The target was an XRE family transcriptional regulator, or possibly one domain of it: MLRQQFSEILLQQKIERGYTYKYISEESGIPLTTVRYALNGGGNVGINVFDKLFDFFEISVNFDVGKGAYFLT

The starting binder was a nanobody, numbered here sequentially along its chain: QVQLQESGGGLVQPGGSLRLSCAASGTIADMLLLGWYRQAPGKERELVASISRSLRTTYAESVEGRFTISRDNVKNTLYLQMNSLKPEDTAMYYCRDFVSESWGQGTQVTVSS

A model of the two together, with the target as the first chain:
Amino acid sequence: MLRQQFSEILLQQKIERGYTYKYISEESGIPLTTVRYALNGGGNVGINVFDKLFDFFEISVNFDVGKGAYFLT
Amino acid sequence: QVQLQESGGGLVQPGGSLRLSCAASGTIADMLLLGWYRQAPGKERELVASISRSLRTTYAESVEGRFTISRDNVKNTLYLQMNSLKPEDTAMYYCRDFVSESWGQGTQVTVSS
Repeated sequence: MLRQQFSEILLQQKIERGYTYKYISEESGIPLTTVRYALNGGGNVGINVFDKLFDFFEISVNFDVGKGAYFLT
Repeated sequence: QVQLQESGGGLVQPGGSLRLSCAASGTIADMLLLGWYRQAPGKERELVASISRSLRTTYAESVEGRFTISRDNVKNTLYLQMNSLKPEDTAMYYCRDFVSESWGQGTQVTVSS
């Protein structure tokens, strides 16, 4: 759920910027296969990899805890 | 591999509208990022719009405000609503699944005065 949203954001940023997976790997220092897994929704990617990728893209992640009185399950 | 098929192209006058559709063999609800590209004669393919599974959209500056990308997971279809069409929008339009890197066959849009 949240991890999948991270993948969606990162993949869309890659596409917008015209980056290749190779460029991201080389500039971030993350192995190419790990970059591909992280951006394509792979299940075995640790949160530390997403943290490094958000840092690479200079993306700030903010959570809004909302007004929970009106959120239903 | 994911198979994609565009439809809805045609000949239209300037100022007109068209809605393009892209049917997929896979379940689009599982596809993280989908988009539309176009290629005019003698030019490279250019990104027109993208939409994530969470419905986050992007648009090329040249189409923003006129085109709307959407996805319908029930109908398993990606759409591009094109309004206020200009001769400059004349191109072959392609849908793409960015994870599988699949392309459709394309559908021609021609805007002529």

The site was mostly helical. Gln4, Ser7, Glu8, Leu11, Gln12, Ile15 and Glu16 formed a stripe along the target, with Arg36 and Asn40 nearby. The nanobody's CDR2 supplied the hydrogen bonds, while CDR1, CDR3 and framework Leu47 did much of the packing. All structures and binding effects described here were computed rather than measured.

The first trial paired L32N in CDR1 with S54I in CDR2, and predicted binding deteriorated sharply. Leu32 had rested against the target's Ser7, Glu8 and Asn40, and Ser54 had hydrogen-bonded to Glu8 through both side chain and backbone. The variant could not be placed reliably. Losing either the nonpolar surface or the hydroxyl might have been responsible.

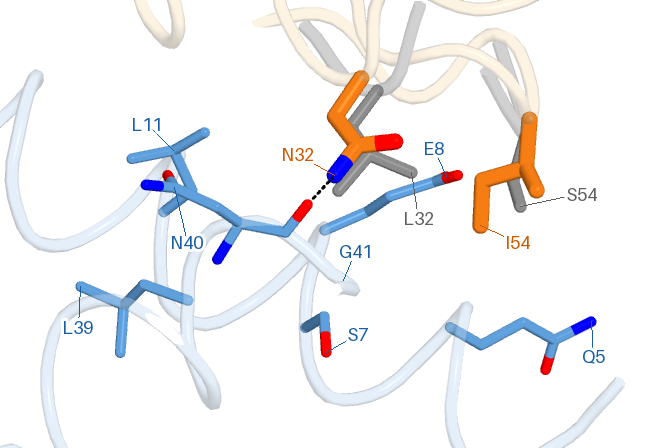
L32N and S54I near target Ser7, Glu8 and Asn40, with old side chains in gray, new ones in orange and target residues in blue. Only one of the repeated predictions is pictured each time, with dashes for its possible hydrogen bonds; a bond that most other predictions lack is treated as absent in the text.

With L33P in CDR1 and I51V and T58V in CDR2, the binder was predicted to grip far worse, and its position became uncertain. Leu33 had covered the target's Leu11, Gln12 and Ile15, Thr58 had hydrogen-bonded to Glu16, and Ile51 had only grazed Gln12. Proline constrains the backbone and valine lacks threonine's hydroxyl, so there was more than one plausible culprit.

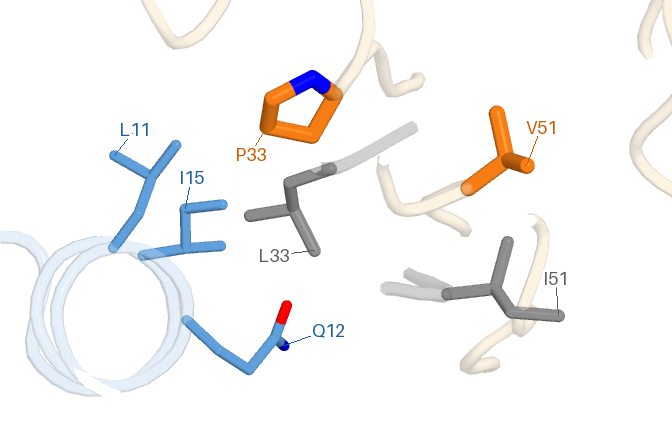
L33P and I51V beside target Leu11, Gln12 and Ile15.

Introduced together into CDR2, S52T, R53K and R56H produced a predicted gain in binding. Ser52 had simply lain against the target's Glu8, whereas Thr52 hydrogen-bonded to it and also reached Gln12. Lys53 gave up arginine's salt bridge to Glu8, but kept the hydrogen bond to Gln4 and packed against that residue, as the binder's Leu32 now did too. His56 retained the backbone bond to Gln12 and added one from its side chain. The new polar contacts may have outweighed the lost salt bridge, though no single swap could be credited. This design became the current lead.

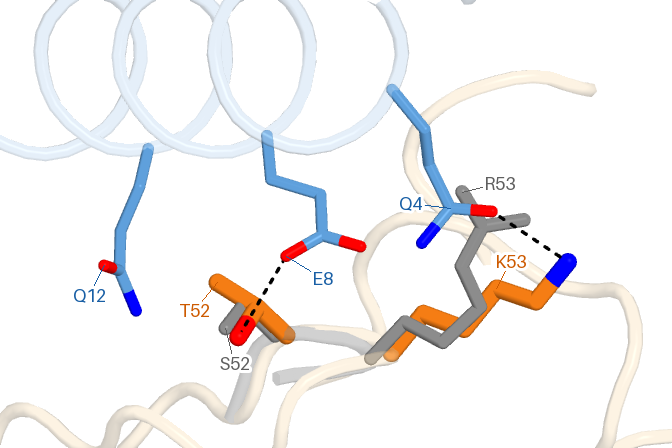
R53K and S52T with target Gln4, Glu8 and Gln12.

The next trial, L32Q with H56Y, was flagged for a large predicted loss of affinity. Gln32 found a hydrogen bond to the backbone of the target's Leu39 but let go of Gln4, and the binder's Lys53 lost its bond to Gln4 as well. Tyr56 lay against Gln12 and kept the backbone bond, but not histidine's side-chain bond. The new contact apparently could not repay those losses.

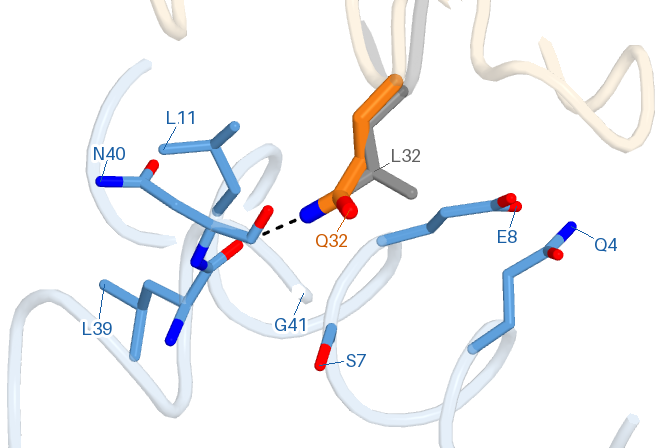
L32Q among target Gln4, Ser7, Glu8, Leu39 and Asn40.

For L32Y, S54P and T58R, the takeaway was much weaker predicted binding. No dependable complex emerged. Tyrosine enlarged the side chain facing the target's Ser7 and Asn40, proline removed both the hydroxyl and the backbone NH available to Glu8, and arginine replaced the short threonine bonded to Glu16. Any of these could have upset the fit.

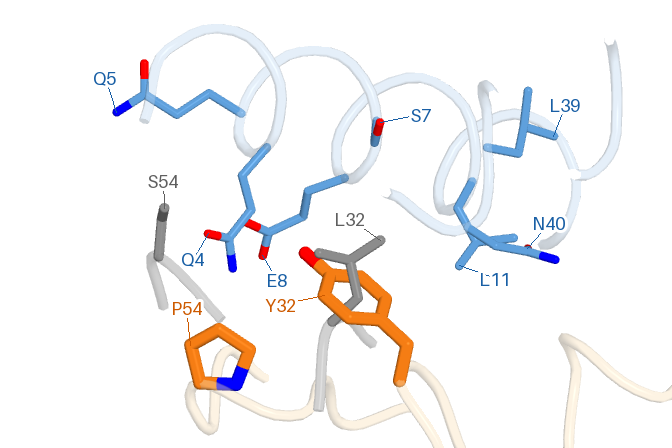
L32Y and S54P near target Gln4, Ser7, Glu8 and Asn40.

With S54K alone, the modelled grip was far worse. A lysine beside the target's acidic Glu8 looks attractive on paper, yet the binder no longer settled into a clear orientation. The position probably needed serine's short reach and hydrogen-bond geometry more than an opposite charge.

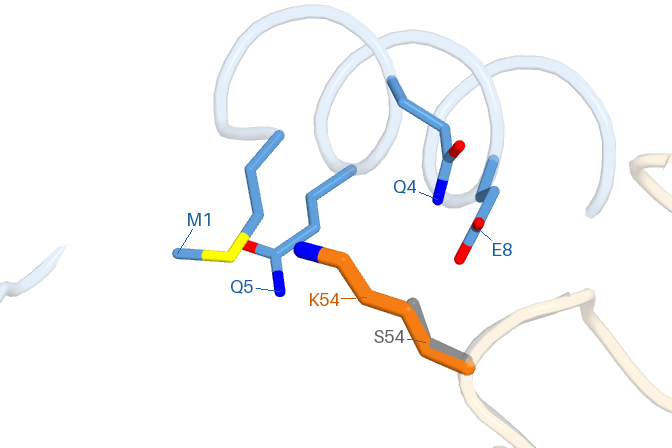
S54K laid onto the earlier design's pose, near target Gln4, Gln5 and Glu8.

Putting S50G, T52D and T58N into the current lead's CDR2 produced a large predicted loss, with no trustworthy placement. These swaps removed the hydroxyls bonded to the target's Gln12, Glu8 and Glu16, respectively. Asp52 would also have brought a negative charge up to Glu8, possibly compounding the damage.

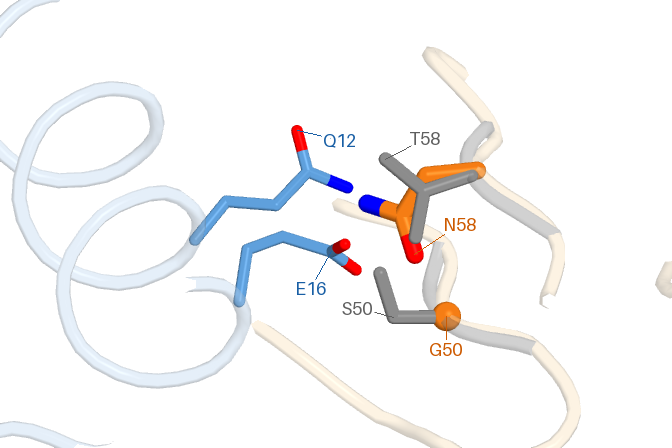
T58N and S50G laid onto the earlier design's pose, beside target Gln12 and Glu16.

T57L, also in CDR2, was flagged for a predicted drop in affinity. Threonine and leucine alike only brushed the target's Gln12, so the contacts did not explain the result.

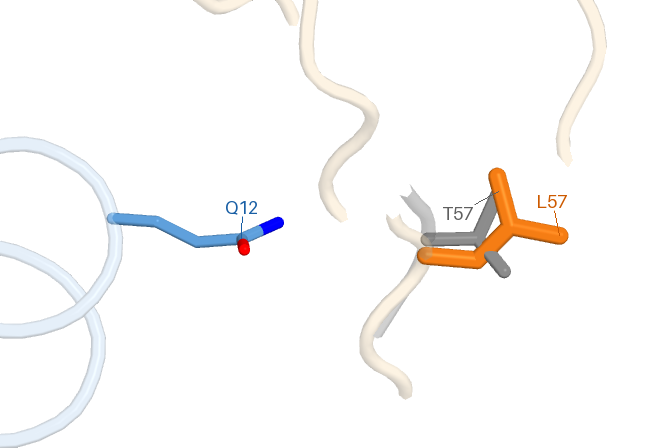
T57L near target Gln12.

When I51P in CDR2 was combined with F98L in CDR3, predicted binding deteriorated badly and the docking became unreliable. Phe98 had leaned on the target's Ile15, while Ile51 had hardly met the target. Leucine kept position 98 nonpolar, so I suspected that proline had distorted the backbone between the binder's Ser50 and Thr52, but the swaps were not tested separately.

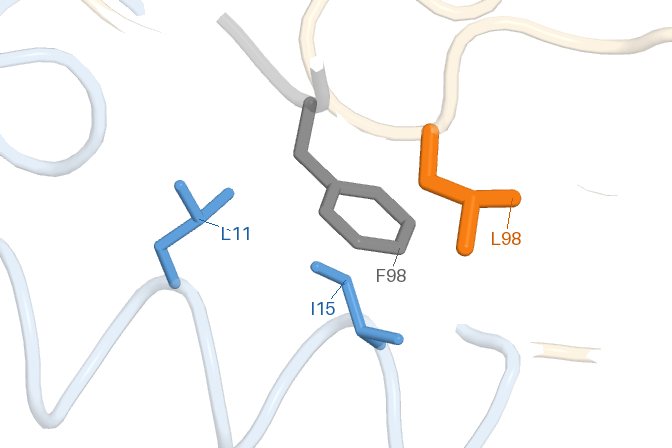
F98L beside target Leu11 and Ile15.

With L32F, the binder was expected to hold the target far less well. Phe32 kept leucine's contacts with the target's Gln4, Ser7, Glu8 and Asn40 and even reached Gly41, so no missing contact accounted for the loss. Leucine's particular size and shape may simply have fitted better. Touching more of the target was not enough.

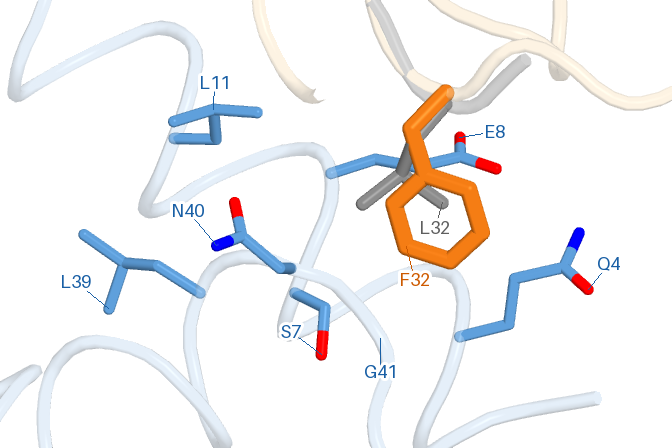
L32F among target Gln4, Ser7, Glu8, Asn40 and Gly41.

Introduced into the current lead, S54E produced a steep fall in predicted binding. Glu54 kept the backbone bond to the target's Glu8 and picked up Gln5, but traded serine's side-chain bond for a close approach of like charges. The binder's Lys53 also stopped packing against Gln4. Repulsion probably contributed, but since lysine had fared badly too, the shared problem seemed to be loss of the small hydroxyl side chain.

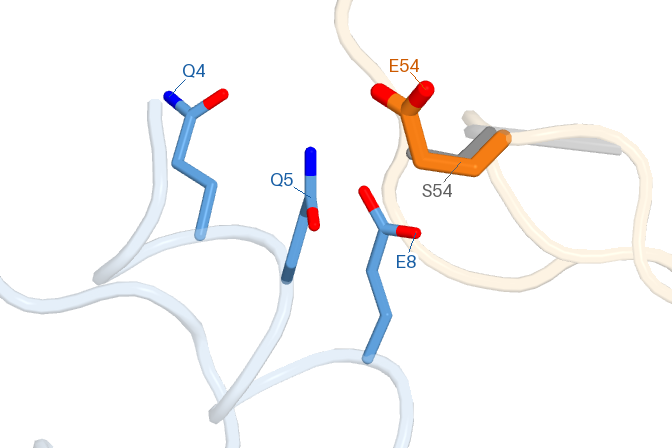
S54E with target Gln4, Gln5 and Glu8.

L33D with S50G was flagged for a large computed affinity loss, and the binding mode was left undefined. Aspartate would have put a charge against the target's hydrophobic Leu11 and Ile15, where Leu33 had sat, while glycine could not supply Ser50's side-chain bond to Gln12.

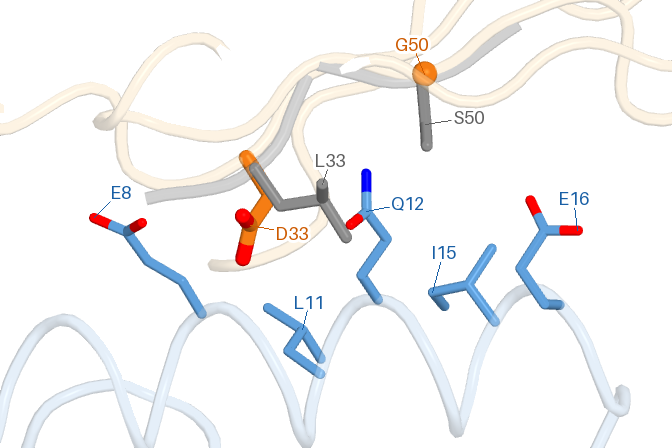
L33D and S50G laid onto the earlier design's pose, near target Leu11, Gln12 and Ile15.

The takeaway for L33T with S50A was that predicted binding fell a long way. Again there was no convincing complex. These substitutions were milder, but threonine offered the target's Leu11 and Ile15 less nonpolar surface, and alanine had no hydroxyl for Gln12. Charge was therefore not needed to spoil this pair of positions, though which one mattered more remained open.

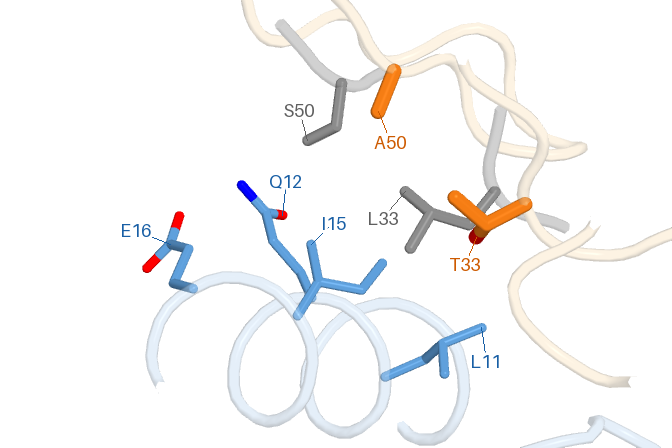
L33T and S50A beside target Leu11, Gln12 and Ile15.

With F98V in CDR3, the binder was predicted to grip better. Phenylalanine had contacted only the target's Ile15, but the smaller valine packed against Leu11 too, and the binder's framework Leu47 now reached Glu16. Removing the ring may have let the surfaces settle closer together. Leucine had been tried here only alongside I51P, so that result said little about size. This variant became the current lead.

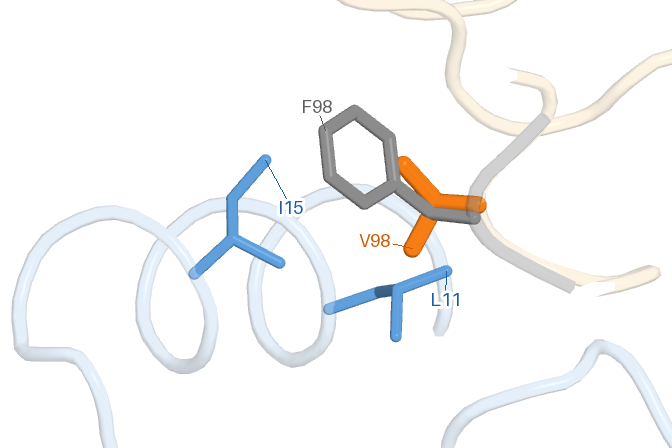
F98V beside target Leu11 and Ile15.

Adding L32R and T52K to the current lead produced a large loss in predicted binding, leaving no well-defined arrangement. Both new side chains could in principle have paired with the target's Glu8. However, they replaced Leu32's packing and Thr52's short hydrogen bond with long, flexible groups that may not have fitted.

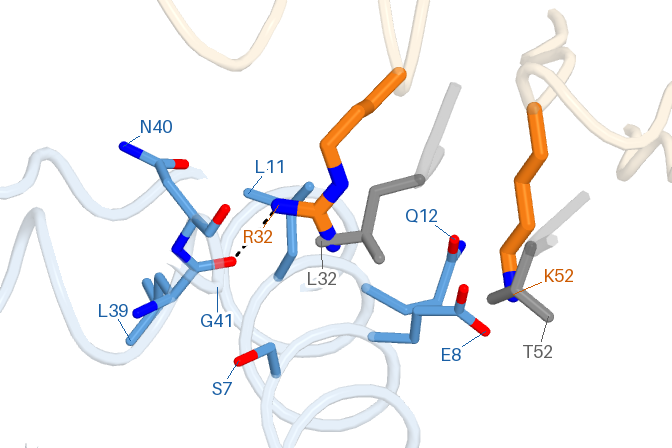
L32R and T52K near target Ser7, Glu8, Gln12 and Asn40.

T57D with Y59H, both in CDR2, was flagged for a predicted affinity gain. Asp57, like threonine, only skimmed the target's Gln12, and neither tyrosine nor histidine at 59 made a lasting contact. The contacts offered no explanation, and the credit could not be divided. Both swaps were carried forward.

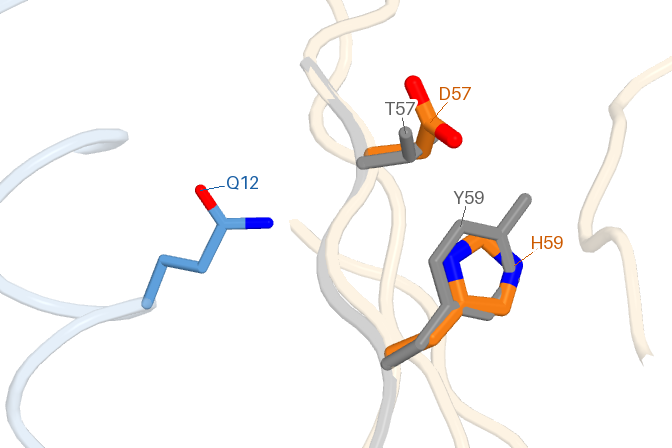
T57D and Y59H near target Gln12.

That design was the best of the run, carrying S52T, R53K, R56H, T57D, Y59H and F98V. Its modelled interface was well defined, and it was predicted to bind far better than the starting nanobody: QVQLQESGGGLVQPGGSLRLSCAASGTIADMLLLGWYRQAPGKERELVASITKSLHDTHAESVEGRFTISRDNVKNTLYLQMNSLKPEDTAMYYCRDVVSESWGQGTQVTVSS

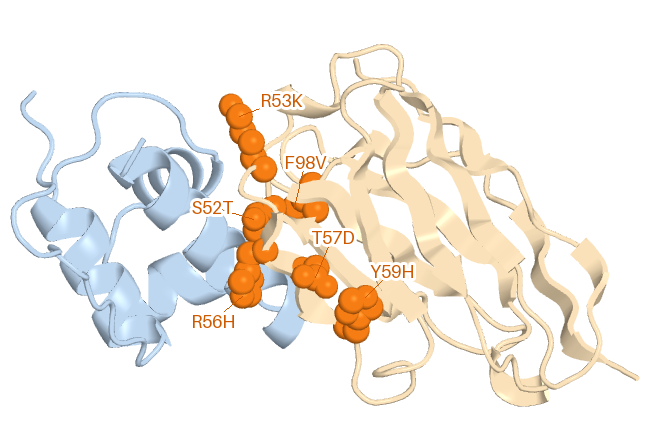
The whole final complex, with the target in pale blue, the binder in pale orange and side chains that differ from the start as orange spheres.

For this target, the predictions favored compact polar side chains along the helix. The binder's Thr52 and Ser54 bonded to the target's Glu8, Ser50 and His56 to Gln12, and Thr58 to Glu16, with Lys53 reaching Gln4. Around them, the preferred packing was aliphatic: Leu33 and Val98 on the target's Leu11 and Ile15, Leu47 on Ile15 and Glu16, and Leu32 across Gln4, Ser7, Glu8 and Asn40. The binder's Val99 against Asn40 and the salt bridge from its Glu101 to Arg36 persisted but were never tested.

The clearest things to avoid, judging by single swaps, were a long charged residue of either sign at binder position 54, phenylalanine at 32 or 98, and leucine at 57. Combinations that introduced proline, replaced Leu33 or removed the hydroxyl at 50 or 58 also fared poorly in the predictions, though the blame there could not be assigned to any one swap.